# Mutations at the interface of a nanobody and a Nocardioidaceae protein

The target was a putative restriction endonuclease domain-containing protein from Nocardioidaceae.

Target sequence: MSLAEFETLPDTLHAEWVNGEVIVSPPGEIPHQATGSRILVLLANTFPDLTVIAEGGIRTGMSRRIPDVLVLRAEEKGQWAEQPPLIVVEVLSPSTRSEDLFRKPEEYRVAGVEQYWIVDRELRSLTVLSNAETGWDVTLELHDSDPVGSVLVEGYGSVRIDLHKIL

Starting nanobody, numbered sequentially along its chain: EVQLQASGGGLVQAGGSLRLSCAASRSDLSFIASGWYRQAPGKQRELVASILGTVNKYYPDSVKGRFAISRDNAENTVYLQMNSLKPEDTAVYYCNTRDGLIRQFWGQGTQVTVSS

Backbone model:
Amino acid sequence: MSLAEFETLPDTLHAEWVNGEVIVSPPGEIPHQATGSRILVLLANTFPDLTVIAEGGIRTGMSRRIPDVLVLRAEEKGQWAEQPPLIVVEVLSPSTRSEDLFRKPEEYRVAGVEQYWIVDRELRSLTVLSNAETGWDVTLELHDSDPVGSVLVEGYGSVRIDLHKIL
Amino acid sequence: EVQLQASGGGLVQAGGSLRLSCAASRSDLSFIASGWYRQAPGKQRELVASILGTVNKYYPDSVKGRFAISRDNAENTVYLQMNSLKPEDTAVYYCNTRDGLIRQFWGQGTQVTVSS
């Protein structure tokens, strides 16, 4: 399917376009959605001057992606964010694990995403990749034995994360 | 050019243990993810362990509980501890790393042979 054809699909369809392929996803399992919602609430409460949304679209070169949570710097119009997001959050599921860990990091880096948050419910971890001049750096790792940390969003302040409250 | 050096393979009896290591030739690169793969004769290469950062560690069911991946950031080395080895674990083992630019690097294989 061409990109132009894909962009004519109904707004209510949860679909991604990846290099000419359409990926349609059912809603995630309840625990997966709950983690996404808790992260959304955390980020929206911490950064009231930013746009924090679930299921928002982002353009990533050869892809149109719908991450679990987006944090945007400016007000966007329409279905797809046109400016680089401050944060993209993906909560891993068995069906998306390979995509989230191996393909999306490069797509998001090239798109100028400042932070990529990878949340693994099964392994009970959060990893923050920060987009530096030399590529991604791991700037925060949380897990059960070290579940609390903070990450700086430049220009907006820090967010304190307790892994046990979001999983 | 980054070269990965995998070592630690060998012949071991069933129930035994081996520790594989994979070291990068350059310590000035930051790796964000690593993995261990194996390939038995006539089979496709399969993932047996991966690590994102230093804490997110994934294993397929065939080795979960027996294999442990770890990473030493100071030496830029990735390890695979293999315990309770079985004859079906016999394979050539390969390490893989990804840097911050998502470039992949592969090591040469190391043979692991588990006798019954």
């Amino acid at each position: 399917m061409s990109l132009a054809e894909f962009e004519t699909l109904p707004d209510t369809l949860h679909a991604e376009w990846v290099n000419g392929e359409v990926i349609v996803s059912p809603p995630g399992e309840i625990p997966h959605q709950a983690t996404g919602s808790r992260i959304l609430v955390l980020l929206a409460n911490t950064f009231p001057d930013l746009t924090v949304i679930a299921e928002g679209g982002i353009r990533t070169g050869m892809s149109r992606r719908i991450p679990d949570v987006l944090v945007l710097r400016a007000e966007e119009k329409g279905q797809w964010a046109e400016q680089p997001p401050l944060i993209v959050v993906e909560v891993l599921s068995p069906s998306t694990r390979s995509e989230d860990l191996f393909r999306k990091p490069e797509e998001y880096r090239v798109a100028g995403v400042e932070q990529y948050w990878i949340v693994d419910r099964e392994l009970r971890s959060l990893t923050v990749l920060s987009n530096a001049e030399t590529g991604w750096d791991v700037t925060l790792e949380l897990h059960d034995s070290d579940p609390v940390g903070s990450v700086l969003v430049e220009g907006y302040g820090s967010v304190r994360i307790d892994l046990h409250k979001i999983l | 050019e980054v070269q990965l050096q995998a070592s630690g393979g060998g012949l071991v009896q069933a129930g035994g243990s081996l520790r594989l290591s994979c070291a990068a030739s350059r310590s000035d690169l930051s790796f964000i993810a690593s993995g261990w793969y194996r390939q038995a004769p006539g089979k496709q290469r399969e993932l047996v362990a991966s690590i994102l950062g230093t804490v997110n560690k994934y294993y397929p069911d065939s080795v979960k509980g027996r294999f442990a991946i770890s990473r030493d950031n100071a030496e830029n080395t990735v390890y695979l501890q293999m315990n309770s080895l079985k004859p079906e674990d016999t394979a050539v083992y390969y390490c893989n790393t990804r840097d911050g630019l998502i470039r992949q690097f592969w090591g040469q294989g190391t043979q692991v042979t588990v006798s019954s």

No binding was measured, and every structure and outcome described here was a computed prediction.

## 1. Leu52→Ile and Arg98→Thr

The predicted change in binding for Leu52→Ile with Arg98→Thr was a decrease from the starting design, which remained the reference. In the binder's CDR2, Leu52 had rested against target Ile118 and Thr127, whereas isoleucine, which branches nearer the backbone, met target Leu101 instead. In CDR3, Arg98 had lain against target Phe102, and the shorter threonine found no lasting partner. Either change could have caused the decline.

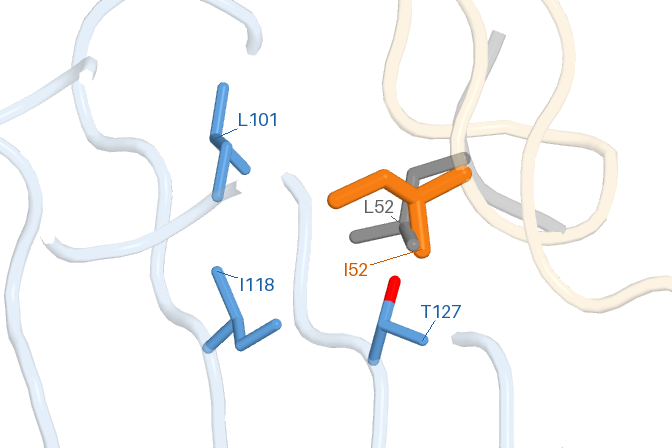
Leu52→Ile beside target Leu101, Ile118 and Thr127, with the old side chain in gray, the new one in orange and target residues in blue. Dashes in these pictures mark polar contacts in a single prediction; a bond that most other predictions lack is treated as absent in the text.

## 2. Leu52→His and Lys57→Phe

The mutant carrying Leu52→His and Lys57→Phe was predicted to bind far more weakly than the reference. It could not be placed reliably on the target, so its contacts were unknown. A polar histidine ring may have suited target Ile118 poorly. Lys57, also in CDR2, had only grazed target Leu123, but a bulky phenylalanine there could have added to the damage.

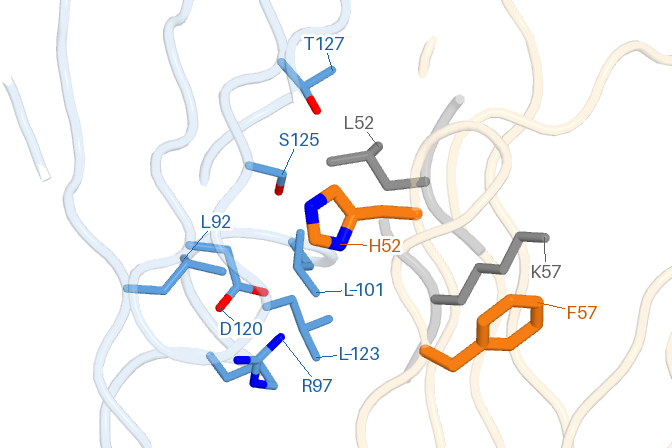
Leu52→His and Lys57→Phe, with target residues including Leu101, Leu123 and Thr127.

## 3. Ile102→Tyr

Following Ile102→Tyr, the modelled complex was about as stable as the reference, and the mutation was not kept. Ile102 in CDR3 had touched target Pro105, Glu106 and Trp136. Tyrosine gave up Trp136 but reached target Phe102 and hydrogen-bonded to the backbone of target Leu101. Elsewhere, binder Ser50 met target Phe102 while Leu52 left target Thr127, and the gains and losses apparently cancelled.

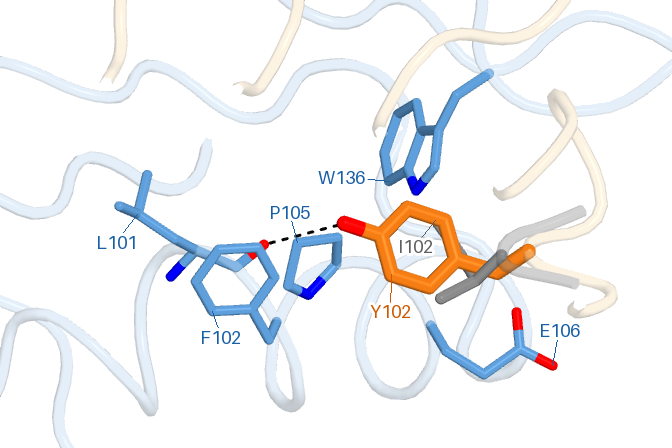
Ile102→Tyr with target Leu101, Phe102, Pro105, Glu106 and Trp136.

## 4. Leu101→Val

For the binder's Leu101→Val, the binding prediction was a large loss. This CDR3 leucine had spanned target Arg109, Thr134 and Gly135, whereas valine touched only Arg109. Being a carbon shorter, valine probably could not reach the target loop bearing Thr134 and Gly135, a contact that seemed to matter in this background.

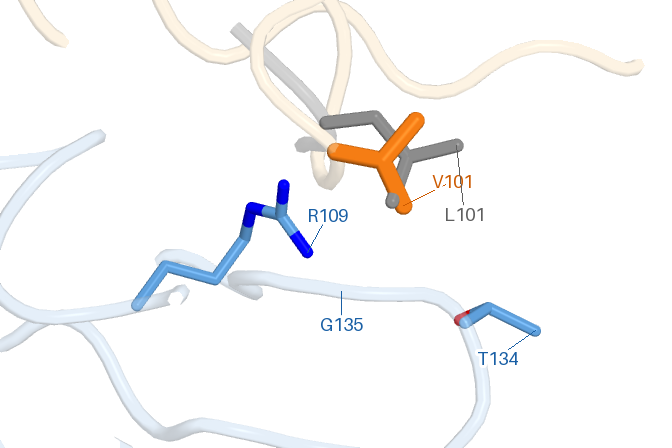
Binder Leu101→Val with target Arg109, Thr134 and Gly135.

## 5. Asn56→Gly

The expected effect of Asn56→Gly was much weaker binding. Asn56 in CDR2 had formed hydrogen bonds with target Arg97, Asp120 and Ser125, a mixed polar patch suited to an amide that both donates and accepts. Glycine removed the side chain and probably loosened the loop, and no dependable binding orientation emerged.

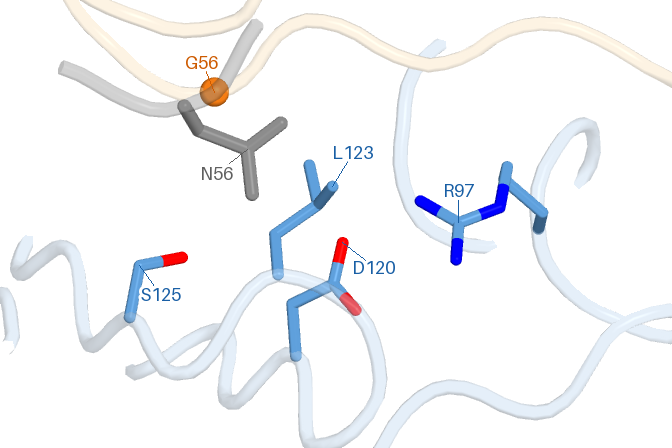
Asn56→Gly with target Arg97, Asp120, Leu123 and Ser125.

## 6. Asn56→His

For Asn56→His, the computed change in binding was a steep decrease, and the nanobody's placement became uncertain. Histidine can also donate and accept hydrogen bonds, so polarity alone was evidently insufficient. Its larger, rigid ring may have fitted badly among target Arg97, Asp120 and Ser125.

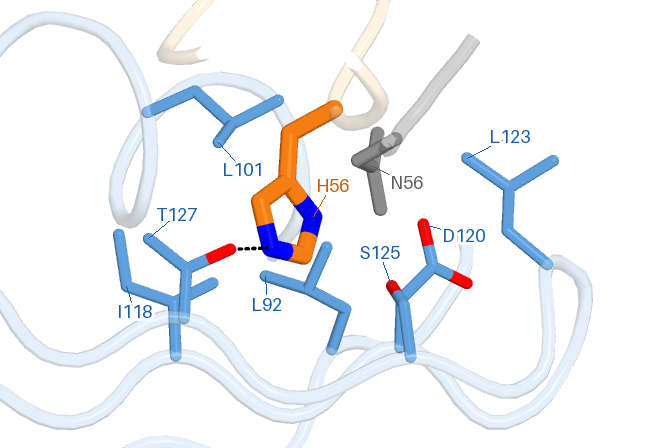
Asn56→His with target residues including Ile118, Asp120 and Ser125.

## 7. Ile32→Leu and Gly53→Ser

Compared with the reference, the mutant combining Ile32→Leu and Gly53→Ser was predicted to bind much less tightly. Ile32 in CDR1 had leaned on target Trp136 and Val138, while Gly53 in CDR2 had just brushed target Val138 and Glu141. Altered branching or crowding by the serine might have spoiled the fit, but the mutations were not separated and the mutant gave no trustworthy structure of the complex.

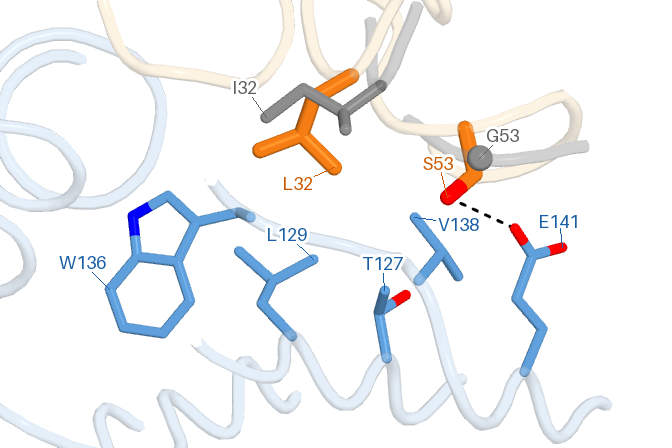
Ile32→Leu and Gly53→Ser, with target residues including Trp136, Val138 and Glu141.

## 8. Asn56→Pro

After Asn56→Pro, the complex was predicted to be far less stable, and its geometry was unresolved. Proline has no side-chain group to bond with target Arg97, Asp120 or Ser125. Its ring also constrains the backbone and may have distorted CDR2.

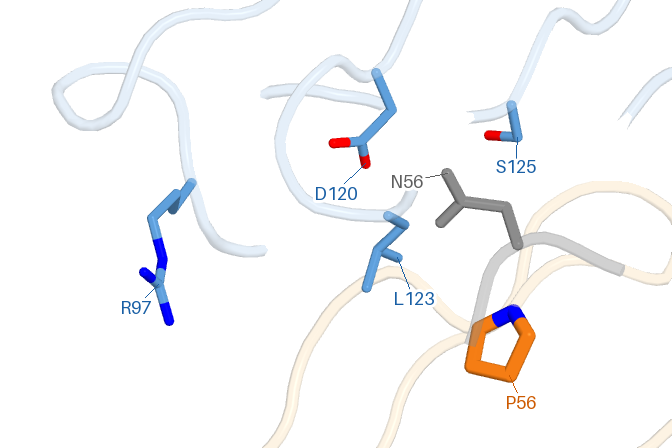
Asn56→Pro with target Arg97, Asp120, Leu123 and Ser125.

## 9. Asn56→Asp

The computed verdict on Asn56→Asp was a large loss of binding, with no convincing placement on the target. Aspartate nearly preserves the shape of asparagine but lacks its donor group and carries a negative charge. Repulsion from target Asp120 plausibly outweighed any attraction to target Arg97.

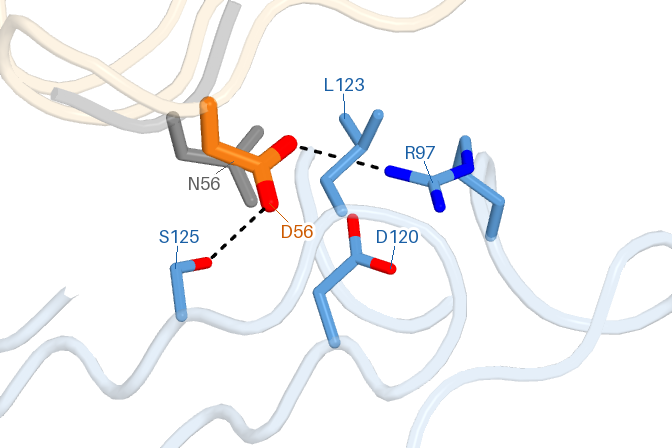
Asn56→Asp with target Arg97, Asp120, Leu123 and Ser125.

## 10. Thr54→Ala and Ile102→Leu

The predicted effect of Thr54→Ala with Ile102→Leu was weaker binding. In CDR2, alanine kept the backbone hydrogen bond to target Glu141 but lost the one made by the threonine hydroxyl. Leu102 retained target Pro105 and Glu106 without reaching Trp136, and binder Leu52 parted from target Thr127. The Trp136 and Thr127 contacts had also vanished in the neutral Ile102→Tyr mutant, but new ones had replaced them there, so the blame could not be assigned to Thr54→Ala alone.

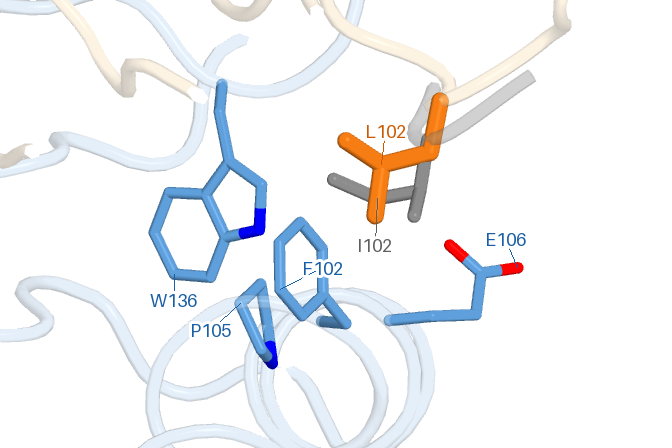
Ile102→Leu with target Phe102, Pro105, Glu106 and Trp136.

## 11. Ala33→Ile

The modelled change in binding for Ala33→Ile was an increase, and this mutant became the reference. Ala33 in CDR1 had made no persistent contact, whereas isoleucine reached Leu101 and Phe102 on a target helix. The gain probably came from covering these nonpolar side chains without giving up an existing interaction.

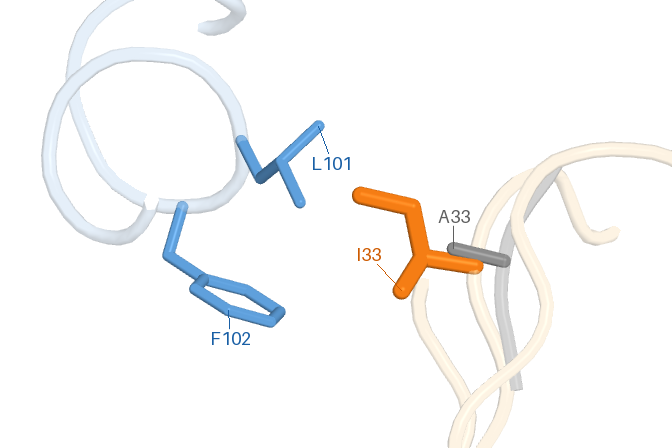
Ala33→Ile with target Leu101 and Phe102.

## 12. Leu52→Glu

Against the new reference, the Leu52→Glu mutant was predicted to bind far more weakly, and it could not be positioned with confidence. In the earlier orientation, a carboxylate would have replaced leucine beside target Ile118 and Thr127. Stripping water from a charged group in such a largely nonpolar site would probably be costly.

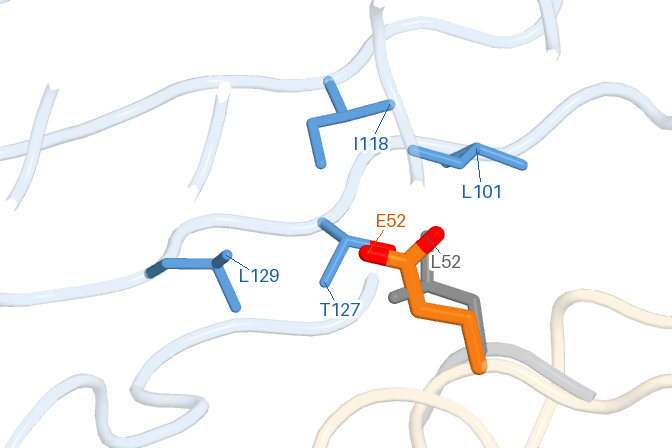
Leu52→Glu, laid onto the earlier design's pose, with target Leu101, Ile118, Thr127 and Leu129.

## 13. Ser30→Asn and Arg98→Tyr

Following Ser30→Asn and Arg98→Tyr, the modelled complex was more stable, and both mutations joined Ile33 in the reference. Ser30 in CDR1 had lacked a steady partner, while asparagine hydrogen-bonded to target Asp137 and the backbone of target Trp136. Tyr98 lay against target Phe102 as arginine had, now pairing one aromatic ring with another. The new hydrogen bonds, the ring contact or both could have supplied the gain.

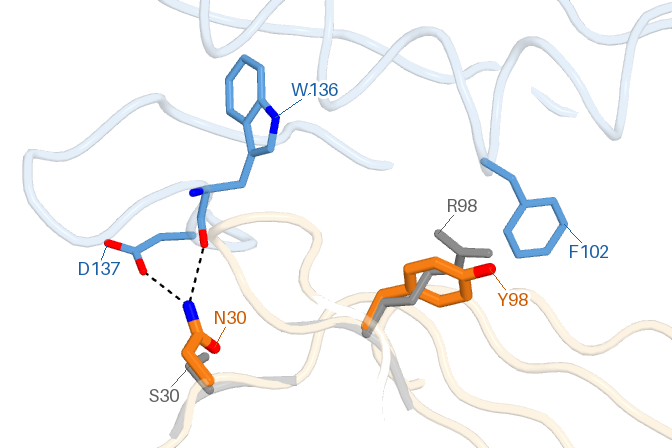
Ser30→Asn and Arg98→Tyr with target Phe102, Trp136 and Asp137.

## 14. Ile102→Trp

For Ile102→Trp, the binding prediction was a gain, and the mutation was carried into the reference. Tryptophan preserved the contacts with target Pro105, Glu106 and Trp136, and it also pressed against target Phe102 and hydrogen-bonded to that residue's backbone. Elsewhere, binder Ile32 recovered its original contact with target Val138, and binder Leu101 lost target Arg109. Unlike tyrosine or leucine, the broad indole extended along the helix while still touching Trp136, which may explain its advantage.

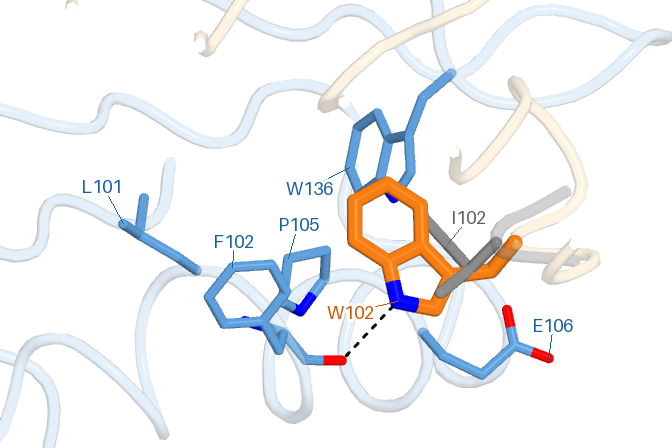
Ile102→Trp with target Leu101, Phe102, Pro105, Glu106 and Trp136.

## 15. Asn56→Met and Leu101→Val

With Asn56→Met and Leu101→Val, binding was expected to be neither much stronger nor much weaker, and the reference stood. Methionine exchanged the asparagine's hydrogen bonds for close packing against target Ile118, Asp120 and Ser125. Val101 touched target Arg109 in place of Thr134 and Gly135. Binder Tyr58 also gained contacts with target Leu101 and Asp120, including a hydrogen bond to the latter.

Leu101→Val alone, like every earlier replacement of Asn56, had been severely damaging in the predictions. The flexible methionine and the new Tyr58 contacts may have compensated, or the improved reference may have been more forgiving. This double mutant could not distinguish these explanations.

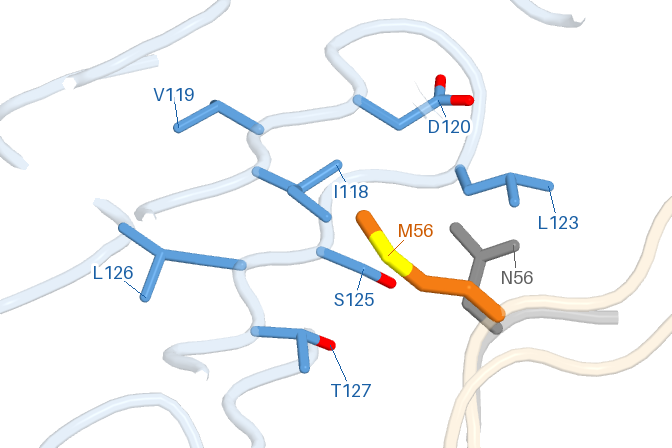
Asn56→Met with target residues including Ile118, Asp120 and Ser125.

## 16. Leu52→Gly

The computed change in binding for Leu52→Gly was a large decrease, and the mutant had no well-defined position on the target. Removing the side chain presumably left a gap over target Ile118 and Thr127 and made CDR2 more mobile. Since no charge was introduced, the result suggested that the site needed filling as well as a nonpolar occupant.

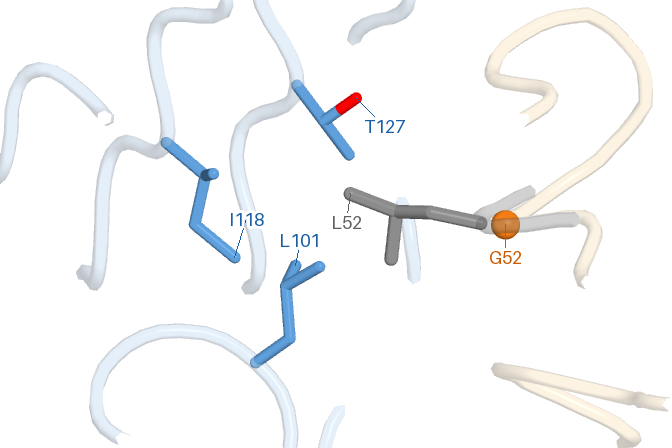
Leu52→Gly with target Leu101, Ile118 and Thr127.

## 17. Ile32→Val and Leu101→Tyr

The mutant with Ile32→Val and Leu101→Tyr was predicted to bind about as well as the reference and was not adopted. The smaller Val32 kept target Leu129 and Trp136 but lost Val138. Tyr101 retained target Thr134 and Gly135, added Arg109, and hydrogen-bonded to the backbone of target Glu133. A loss in CDR1 may have offset a gain in CDR3, although both mutations could simply have been neutral.

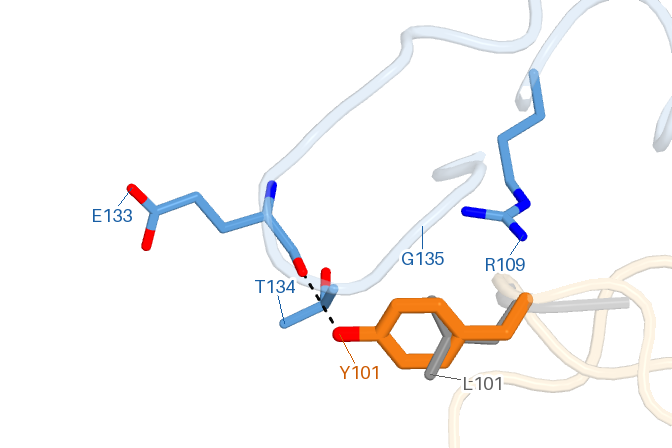
Binder Leu101→Tyr with target Arg109, Glu133, Thr134 and Gly135.

## 18. Tyr98→His

After Tyr98→His, the computed stability of the complex was essentially unchanged, and tyrosine was retained. Histidine sat against target Phe102 as tyrosine had, suggesting that a smaller ring sufficed and that the tyrosine hydroxyl contributed little.

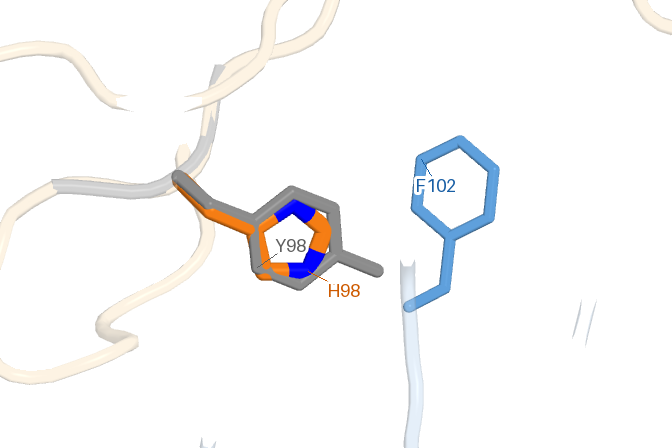
Tyr98→His with target Phe102.

## The resulting design

The best design was mutant 14, which carried Ser30→Asn, Ala33→Ile, Arg98→Tyr and Ile102→Trp. It was predicted to bind far better than the starting nanobody, and its interface was modelled with confidence.

Final sequence: EVQLQASGGGLVQAGGSLRLSCAASRSDLNFIISGWYRQAPGKQRELVASILGTVNKYYPDSVKGRFAISRDNAENTVYLQMNSLKPEDTAVYYCNTYDGLWRQFWGQGTQVTVSS

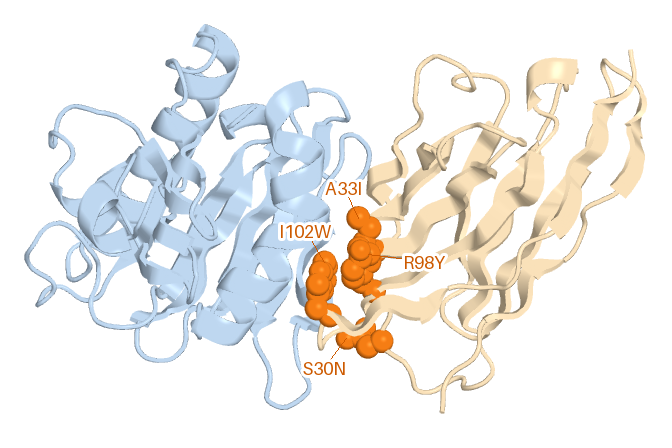
The whole final complex, with the target in pale blue, the binder in pale orange and the side chains that differ from the start as orange spheres.

## What the target wanted from a binder

The predictions favored building out CDR1 and CDR3 around the target helix spanning Leu101 to Glu106 and around target Trp136. The preferred binder had a substantial aliphatic side chain at position 33 and tryptophan at 102, bridging that helix and Trp136. It also had a ring at 98 facing target Phe102 and an amide at 30 bonding to target Trp136 and Asp137, although these arrived together. Binder Ile32 covered target Leu129, Trp136 and Val138, and Gly100 paired its backbone with that of target Trp136. At binder position 101, the safer choice was a side chain long enough to reach target Thr134 and Gly135, such as leucine or possibly tyrosine.

In CDR2, the predictions favored the original residues: nonpolar Leu52 against target Ile118 and Thr127, Thr54 and Val55 engaging target Glu141, Asn56 bonding to target Arg97, Asp120 and Ser125, and Tyr58 resting on target Arg97. Methionine was the only tolerated alternative tried at 56, and was seen only alongside another mutation in an improved background. The clearest changes to avoid were glycine or glutamate at 52, glycine, proline, histidine or aspartate at 56, and valine alone at 101. Overall, predicted binding improved when side chains reached additional target surface while the CDR2 contacts stayed in place.